The target is a response regulator receiver domain-containing protein from Nocardioides aurantiacus.

Target sequence: MQTTAAMPTVEPSVGSRTVLIVDDVEESRDLLMWQLERDSQLHVIGQAADGQEAVARAAELQPDLVVLDLNMPRRDGLTTIPQLYNVAPRTRVVVLTSYNSQEALHAAADLGAVKCLLKGMRRADLLSALHRALGLAD

Starting binder sequence: MVEEALKFLKENEDNFNRFEFQVELIKFFKEFRKEGDIEGIYEVSKRIFEEGPEEQSDAAKEVLEHFLN

Here is the predicted structure of the unmutated complex.
């Protein structure tokens, strides 16, 4: 019986990709959420404040993308990368962090981060970089 | 509290597009909202729109859009 009825045509997004935001500072997560919310190709589906929560949320939500801050307490940033891949093998990890050493950025790439980006980026540049990390058209 | 925020803006006028500056601005606006200080939000917003360099104020305007809408 159910329903033939015309589905409501909701835009935004055929093909949008889901995002988990990981950062220990609430206002940082808020700002990033606001920078992403107008983008029709990205949809934030969760947030986490540390690596353990990030792994649990990634296992539950299976995001297409994790945006991860390296500068979290308890040295969680770098060790979280392989754990995320283990529980959400189709995700991609992009590091978004404050100025950091080349050593930390190389370590993140060696652990599987597909891009390492700095938090001072303009919104348009950030969005373009995230789209490219996901293989989406600019 | 408005005085603290205005001092922060003056001390950081060249840094409005830095992520950490925007995070601190969000913290001030959350406190204004929590305390019901509508005039604080207005005064700080006015300072940003009137006195910021155009490029720097675009970043701060993104933060304000959230609190004004």
């Amino acid at each position: 019986m159910q329903t033939t009825a015309a589905m409501p045509t909701v835009e935004p997004s055929v093909g949008s990709r889901t995002v988990l935001i990981v950062d220990d500072v609430e206002e940082s997560r808020d700002l990033l959420m606001w920078q992403l919310e107008r983008d029709s190709q990205l949809h934030v589906i969760g947030q986490a404040a540390d690596g353990q929560e990030a792994v649990a949320r990634a296992a539950e939500l299976q995001p297409d993308l994790v945006v991860l801050d390296l500068n979290m307490p308890r040295r969680d940033g770098l060790t979280t990368i392989p754990q995320l891949y283990n529980v959400a093998p189709r995700t991609r990890v992009v590091v978004l962090t404050s100025y950091n050493s080349q050593e930390a950025l190389h370590a993140a790439a060696d652990l599987g981060a597909v891009k390492c980006l700095l938090k001072g980026m303009r919104r348009a540049d950030l969005l373009s970089a995230l789209h490219r990390a996901l293989g989406l058209a600019d | 509290m408005v005085e603290e925020a205005l001092k922060f803006l003056k001390e950081n006028e060249d840094n409005f597009n830095r992520f950490e500056f925007q995070v601190e601005l969000i913290k001030f606006f959350k406190e204004f909202r929590k305390e019901g200080d509508i005039e604080g939000i207005y005064e700080v917003s006015k300072r940003i729109f009137e006195e910021g360099p155009e490029e720097q104020s675009d970043a701060a305007k993104e933060v304000l859009e959230h609190f004004l809408n």

All structures and outcomes described here are predictions from a structural model, and none has been measured.

Predicted binding by the F67V mutant resembled that of the starting design, which remained the working design. Phe67, in the binder's fourth helix, had rested against the target's Trp34, whereas the smaller valine made no lasting contact. The binder's Glu62 gained a salt bridge to target Arg123 and its His66 a hydrogen bond to target Asp30, while its Lys30 lost a salt bridge to that aspartate. These changes may have balanced out.

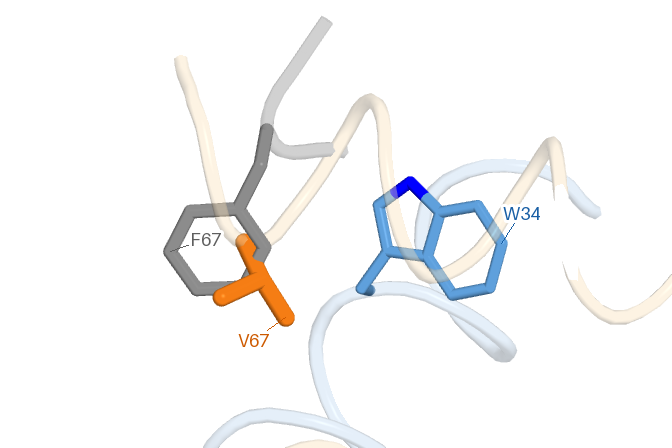
F67V beside target Trp34, with the old side chain in gray, the new one in orange and the target in blue. The close-ups each come from a single predicted structure, whose polar contacts are dashed; the text counts only contacts that most of the models share.

In the presence of V23H/K30H/E55W, modelled binding was diminished, and the binder could not be placed reliably. In its second helix, Val23 had lain against target Glu27 and Ser28, and Lys30 had formed salt bridges with target Glu26, Glu27 and Asp30. Binder Glu55 only grazed target Arg122. Histidine is mostly neutral, so it probably suited the acidic cluster less well than lysine.

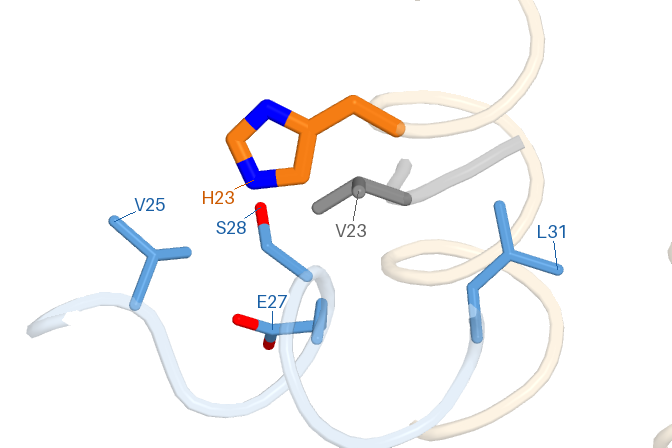
V23H with target Val25, Glu27, Ser28 and Leu31.

The V23S/F67E mutant showed reduced predicted binding and no dependable pose. Two nonpolar binder residues became polar, one facing target Glu27 and Ser28 and the other facing Trp34. Valine had been tolerated at position 67, so the cost may have come from the new charge or from the serine.

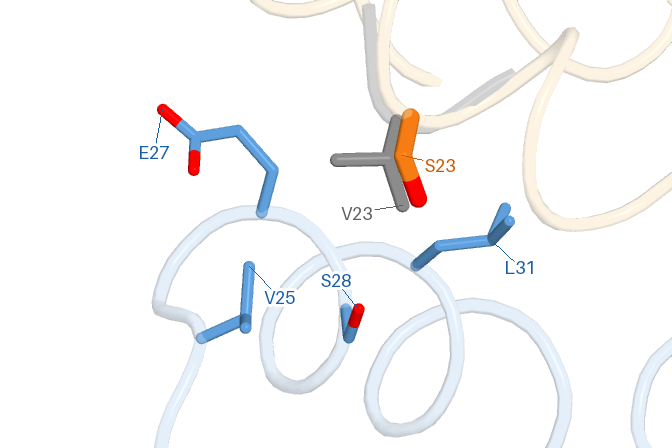
V23S with target Val25, Glu27, Ser28 and Leu31.

The F19V/V63H/E65W mutant was predicted to associate far less readily than the working design, and its position was uncertain. The binder gave up the Phe19 ring, which had touched target Ser28, Leu31 and Lys119, and the Glu65 salt bridge to target Arg38. Histidine also replaced a valine that had brushed target Leu31. Any of these could have mattered.

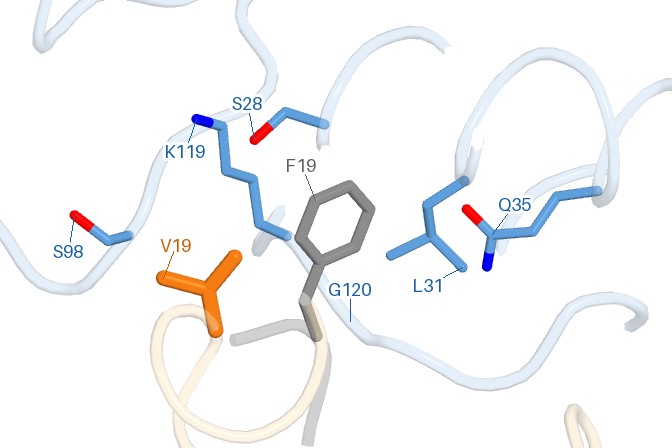
F19V with target residues including Ser28, Leu31 and Lys119.

F19H/I26V greatly strengthened predicted binding and became the working design. Binder His19 stayed against target Ser28 and Lys119 and added a hydrogen bond to Ser28, which phenylalanine's side chain cannot make. Binder Val26 kept isoleucine's contacts with target Glu27 and Trp34. Both mutations gave up some packing on target Leu31. Elsewhere, the binder's Glu62 gained hydrogen bonds to target Gln35 and the Arg123 backbone, and its Arg18 came close to the like-charged target Arg122. A ring able to pair with serine was a plausible advantage, though neither mutation was tried alone here.

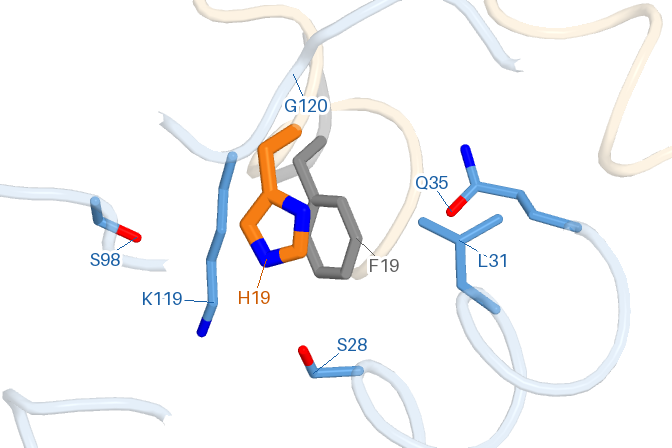
F19H with target residues including Ser28, Leu31 and Lys119.

Modelled binding by the E62F mutant surpassed that of the working design, and the mutation was carried forward. The binder's fourth helix traded its hydrogen bonds to target Gln35 and Arg123 for a ring lying against Leu31, Trp34 and Gln35. Covering the target's leucine and tryptophan was apparently worth more than those polar contacts.

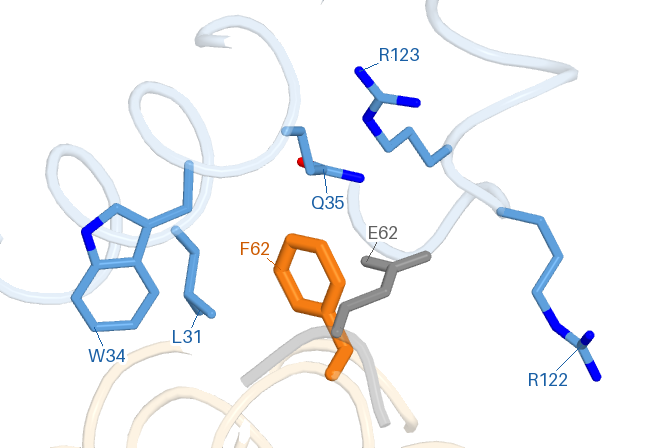
E62F with target Leu31, Trp34, Gln35, Arg122 and Arg123.

With V23N/F62H/H66F, predicted binding was greatly diminished and no clear pose emerged. Binder Val23 had been only lightly in contact, while Phe62 and His66 both lay against target Trp34. A more polar ring at position 62 may have undone the previous gain, but the other mutations could also have contributed.

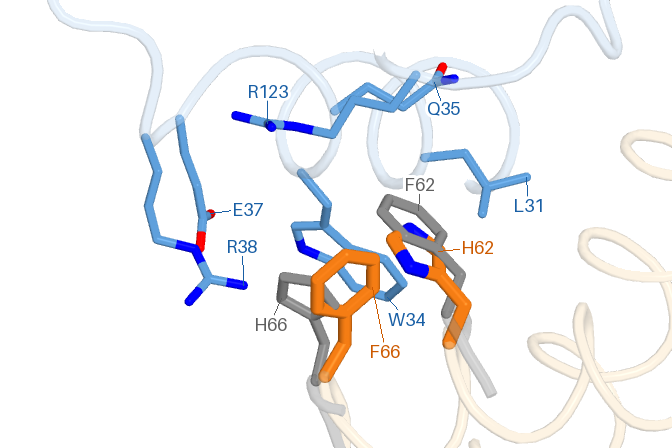
F62H/H66F laid onto the earlier design's pose, with target residues including Leu31, Trp34 and Gln35.

The R18L/V26E/K27Y mutant showed much weaker predicted binding and could not be positioned with confidence. The binder's Arg18 had touched target Gly120, its Val26 had met Glu27, Leu31 and Trp34, and its Lys27 had rested on Glu27. Adding an acid and removing a positive charge beside that glutamate probably made a poor electrostatic match.

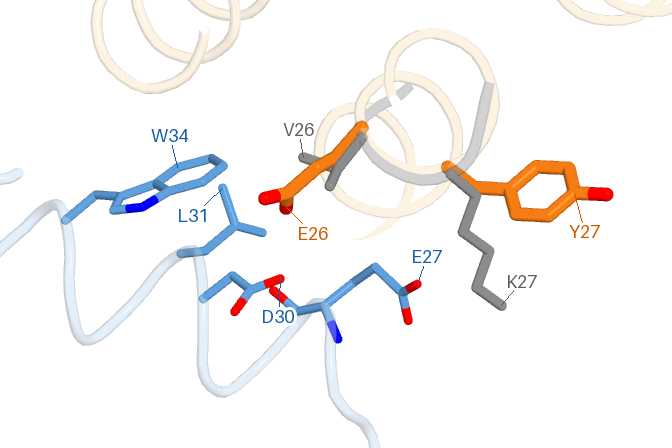
V26E/K27Y laid onto the earlier design's pose, with target Glu27, Asp30, Leu31 and Trp34.

The K27I/D58L/F62W mutant was expected to associate far less readily than the working design. Binder Ile27 still touched target Glu27, but Leu58 lost aspartate's salt bridge to target Arg122. Binder Trp62 met target Trp34 and Gln35 while missing Leu31. The lost charge pair and the poorer coverage of the leucine were both plausible causes.

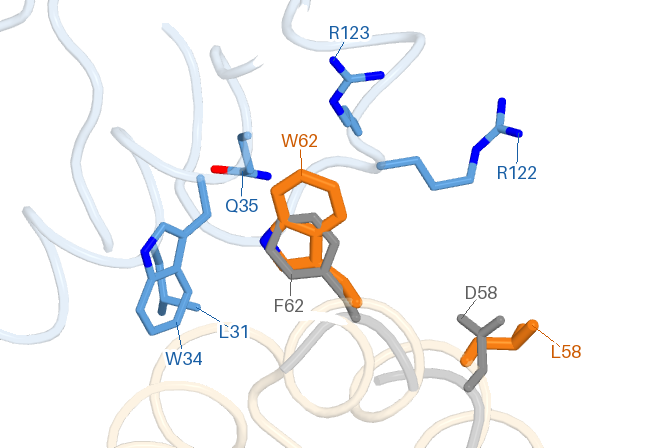
F62W/D58L with target Leu31, Trp34, Gln35, Arg122 and Arg123.

G52K weakened predicted binding. Neither residue at this binder loop position held a contact with the target, yet the pose shifted. Binder Asp58 picked up target Trp34 and Gln35, while Arg18 left target Gly120 and Val26 left Leu31. Glycine allows backbone angles that lysine disfavors, so the effect may have passed through the loop's shape.

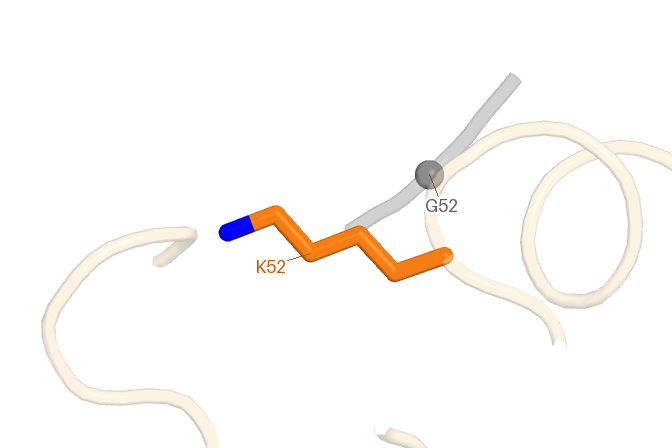
G52K, with the old binder laid onto the new pose and no target residue near enough to draw.

Computed binding by the D58K/E65D/F67Y mutant trailed far behind that of the working design. Binder position 65 had no stable contact before or after, and Tyr67 stayed against target Trp34. The clearest change was at position 58, where a positive charge replaced the acidic partner of target Arg122 and the salt bridge disappeared. That probably accounted for some of the loss.

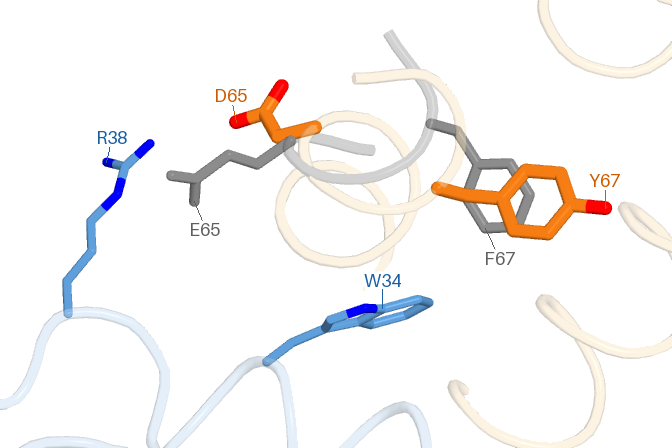
F67Y/E65D with target Trp34 and Arg38.

In the presence of H19E/V26L/F62T, predicted binding fell sharply and the pose became unreliable. The binder lost the histidine that had bonded to target Ser28 and the phenylalanine that had covered Leu31 and Trp34. It also took a larger side chain at position 26, facing that same nonpolar pair. The effects could not be separated.

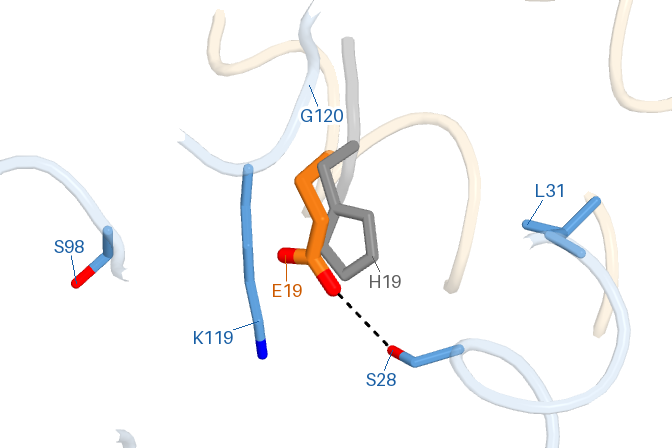
H19E with target residues including Ser28, Leu31 and Lys119.

The V23K mutant showed greatly reduced predicted binding. Like valine, the binder's new lysine only skimmed target Val25, Glu27, Ser28 and Leu31, so the contacts did not explain the drop. A nearby glutamate was evidently not enough to favor a positive charge here.

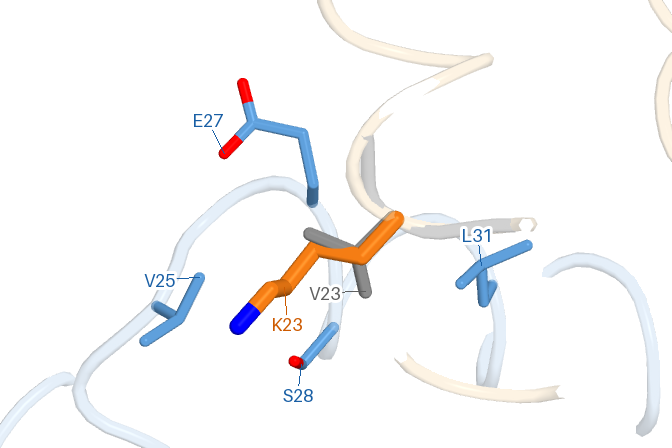
V23K with target Val25, Glu27, Ser28 and Leu31.

The V26A/K27A/F67E mutant was predicted to associate far less readily, with no trustworthy pose. The alanines shortened two binder side chains that had lain against target Glu27, one also reaching Leu31 and Trp34. Glutamate replaced the ring beside Trp34. Together, these probably stripped away too much packing.

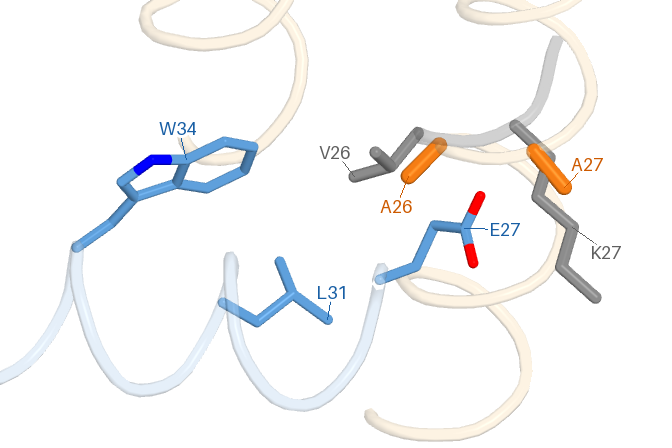
V26A/K27A with target Glu27, Leu31 and Trp34.

V23Q/K27L weakened modelled binding. Binder Gln23 gained packing on target Val25 and a hydrogen bond to Ser28, and Leu27 kept the contact with target Glu27. However, binder Phe62 slipped off target Leu31. That loss, or the missing positive charge near Glu27, may have outweighed the new bond.

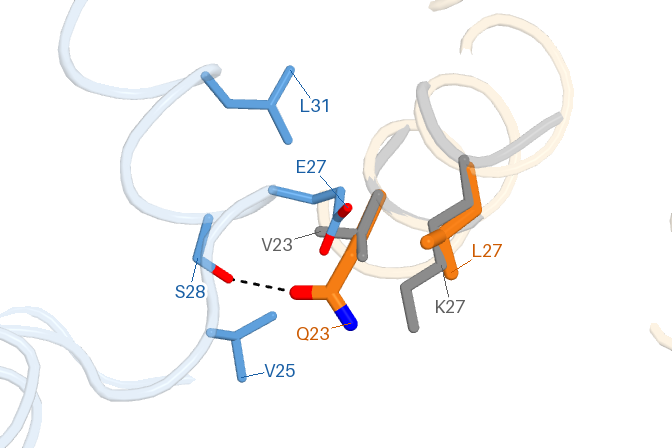
V23Q/K27L with target Val25, Glu27, Ser28 and Leu31.

Predicted binding by the F67Y mutant fell short of the working design's. Both rings at this binder position rested on target Trp34, so the contacts offered no explanation. The added hydroxyl may have been unwelcome, and it could also have contributed to the D58K/E65D/F67Y result.

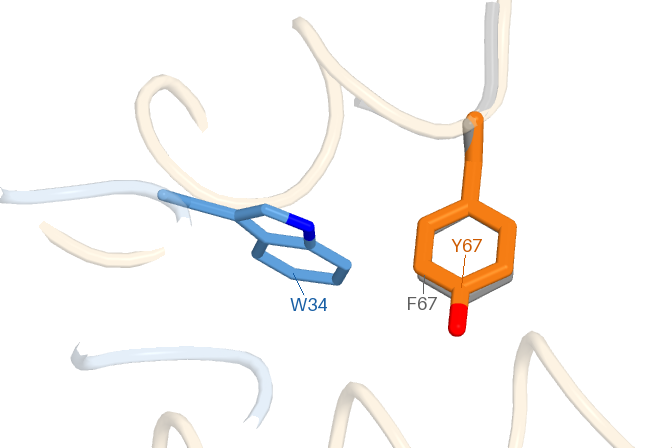
F67Y beside target Trp34.

With K27L/F62K/E65Q, computed binding was greatly diminished and the binder's placement was doubtful. Binder Glu65 had held no steady contact, but Lys27 had touched target Glu27, and Phe62 had covered Leu31, Trp34 and Gln35. Swapping that ring for a charge over a largely nonpolar patch was a likely liability.

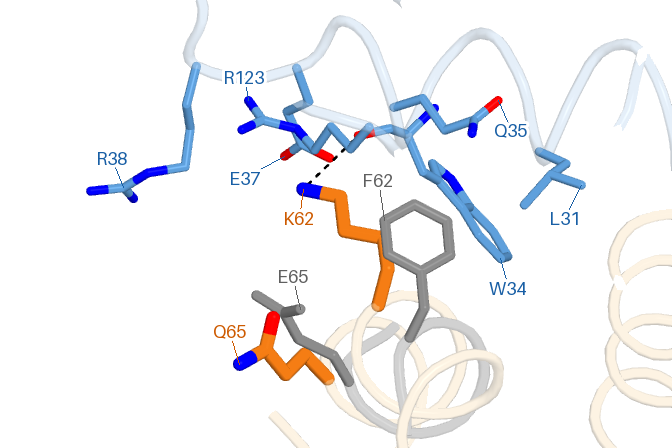
F62K/E65Q with target residues including Leu31, Trp34 and Gln35.

The D58E/E65K/H66N mutant showed improved predicted binding and became the working design. Binder Glu58 kept the salt bridge to target Arg122 and, being longer, also packed against it. Binder Asn66 took over histidine's contact with target Trp34, while Lys65 made no lasting contact. The binder's Arg18 gained a hydrogen bond to the backbone of target Met121, and its Lys30 settled against target Glu27. Glutamate's reach may have helped, but no mutant isolated it.

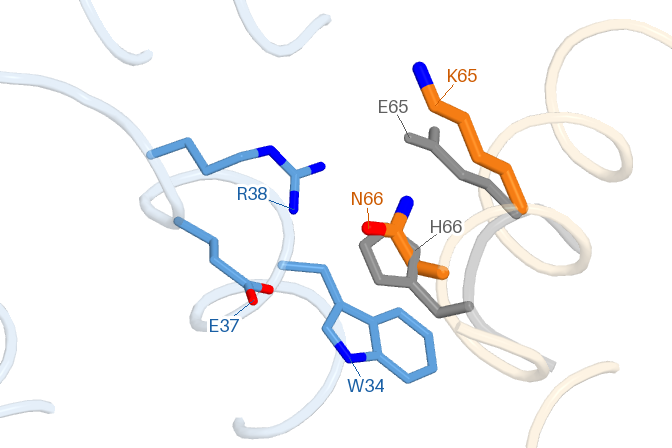
H66N/E65K with target Trp34, Glu37 and Arg38.

The V26I/A60G mutant was predicted to associate about as readily as the working design and was not kept. Binder Ile26 touched target Glu27 and Trp34 but not Leu31, position 60 stayed out of contact, and binder Arg18 lost its bond to target Met121. The near tie hinted that His19 had mattered more than Val26 in the earlier gain, although the surrounding sequence now differed.

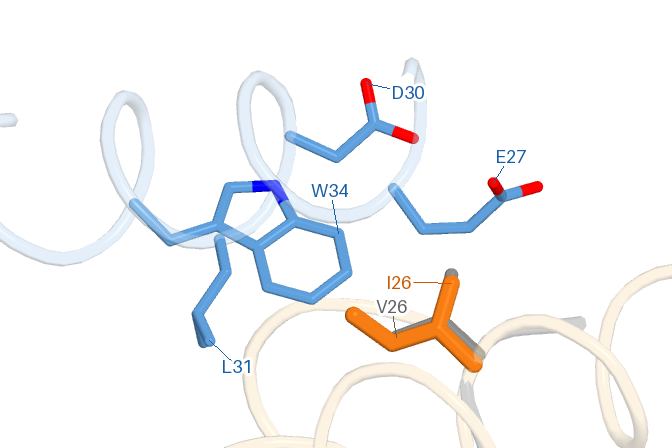
V26I with target Glu27, Asp30, Leu31 and Trp34.

The best design overall carried F19H/I26V/D58E/E62F/E65K/H66N. It was predicted to bind far better than the starting design, with a confidently modelled interface.

Final binder sequence: MVEEALKFLKENEDNFNRHEFQVELVKFFKEFRKEGDIEGIYEVSKRIFEEGPEEQSEAAKFVLKNFLN

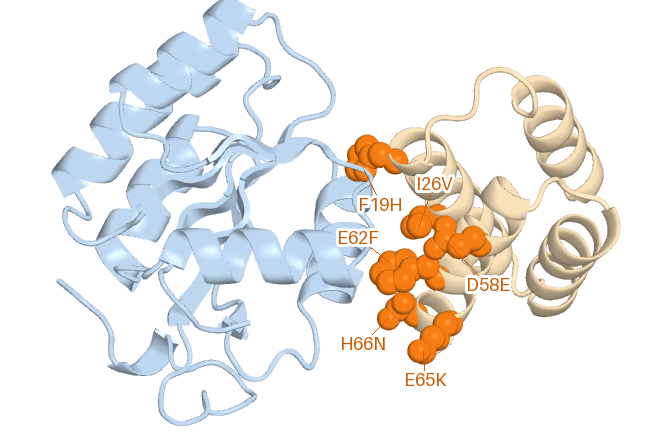
The whole final complex, with the target in pale blue, the binder in pale orange and the side chains that differ from the start as orange spheres.

The predictions favored a binder that covered the target's Leu31 and Trp34 with its second and fourth helices. Phenylalanine at binder position 62 was the clearest single gain, supported by valine or isoleucine at 26, Gln22 against the leucine, and Asn66 and Phe67 against the tryptophan.

Around that patch, the favored side chains matched the target's polar groups. These were histidine at binder position 19 for Ser28, an acid at 58 for Arg122, and lysines at 27 and 30 toward the acidic cluster of Glu26, Glu27 and Asp30. Binder Arg18 bonded to the target's Met121 backbone despite the like charge nearby.

The predictions argued against lysine at binder positions 23 or 52 and tyrosine at 67, each of which hurt on its own. Every other replacement of Val23 or Phe62 also fared poorly, as did removing the acid at 58 or adding one at 26 or 67, though these came only in combinations and are less certain warnings.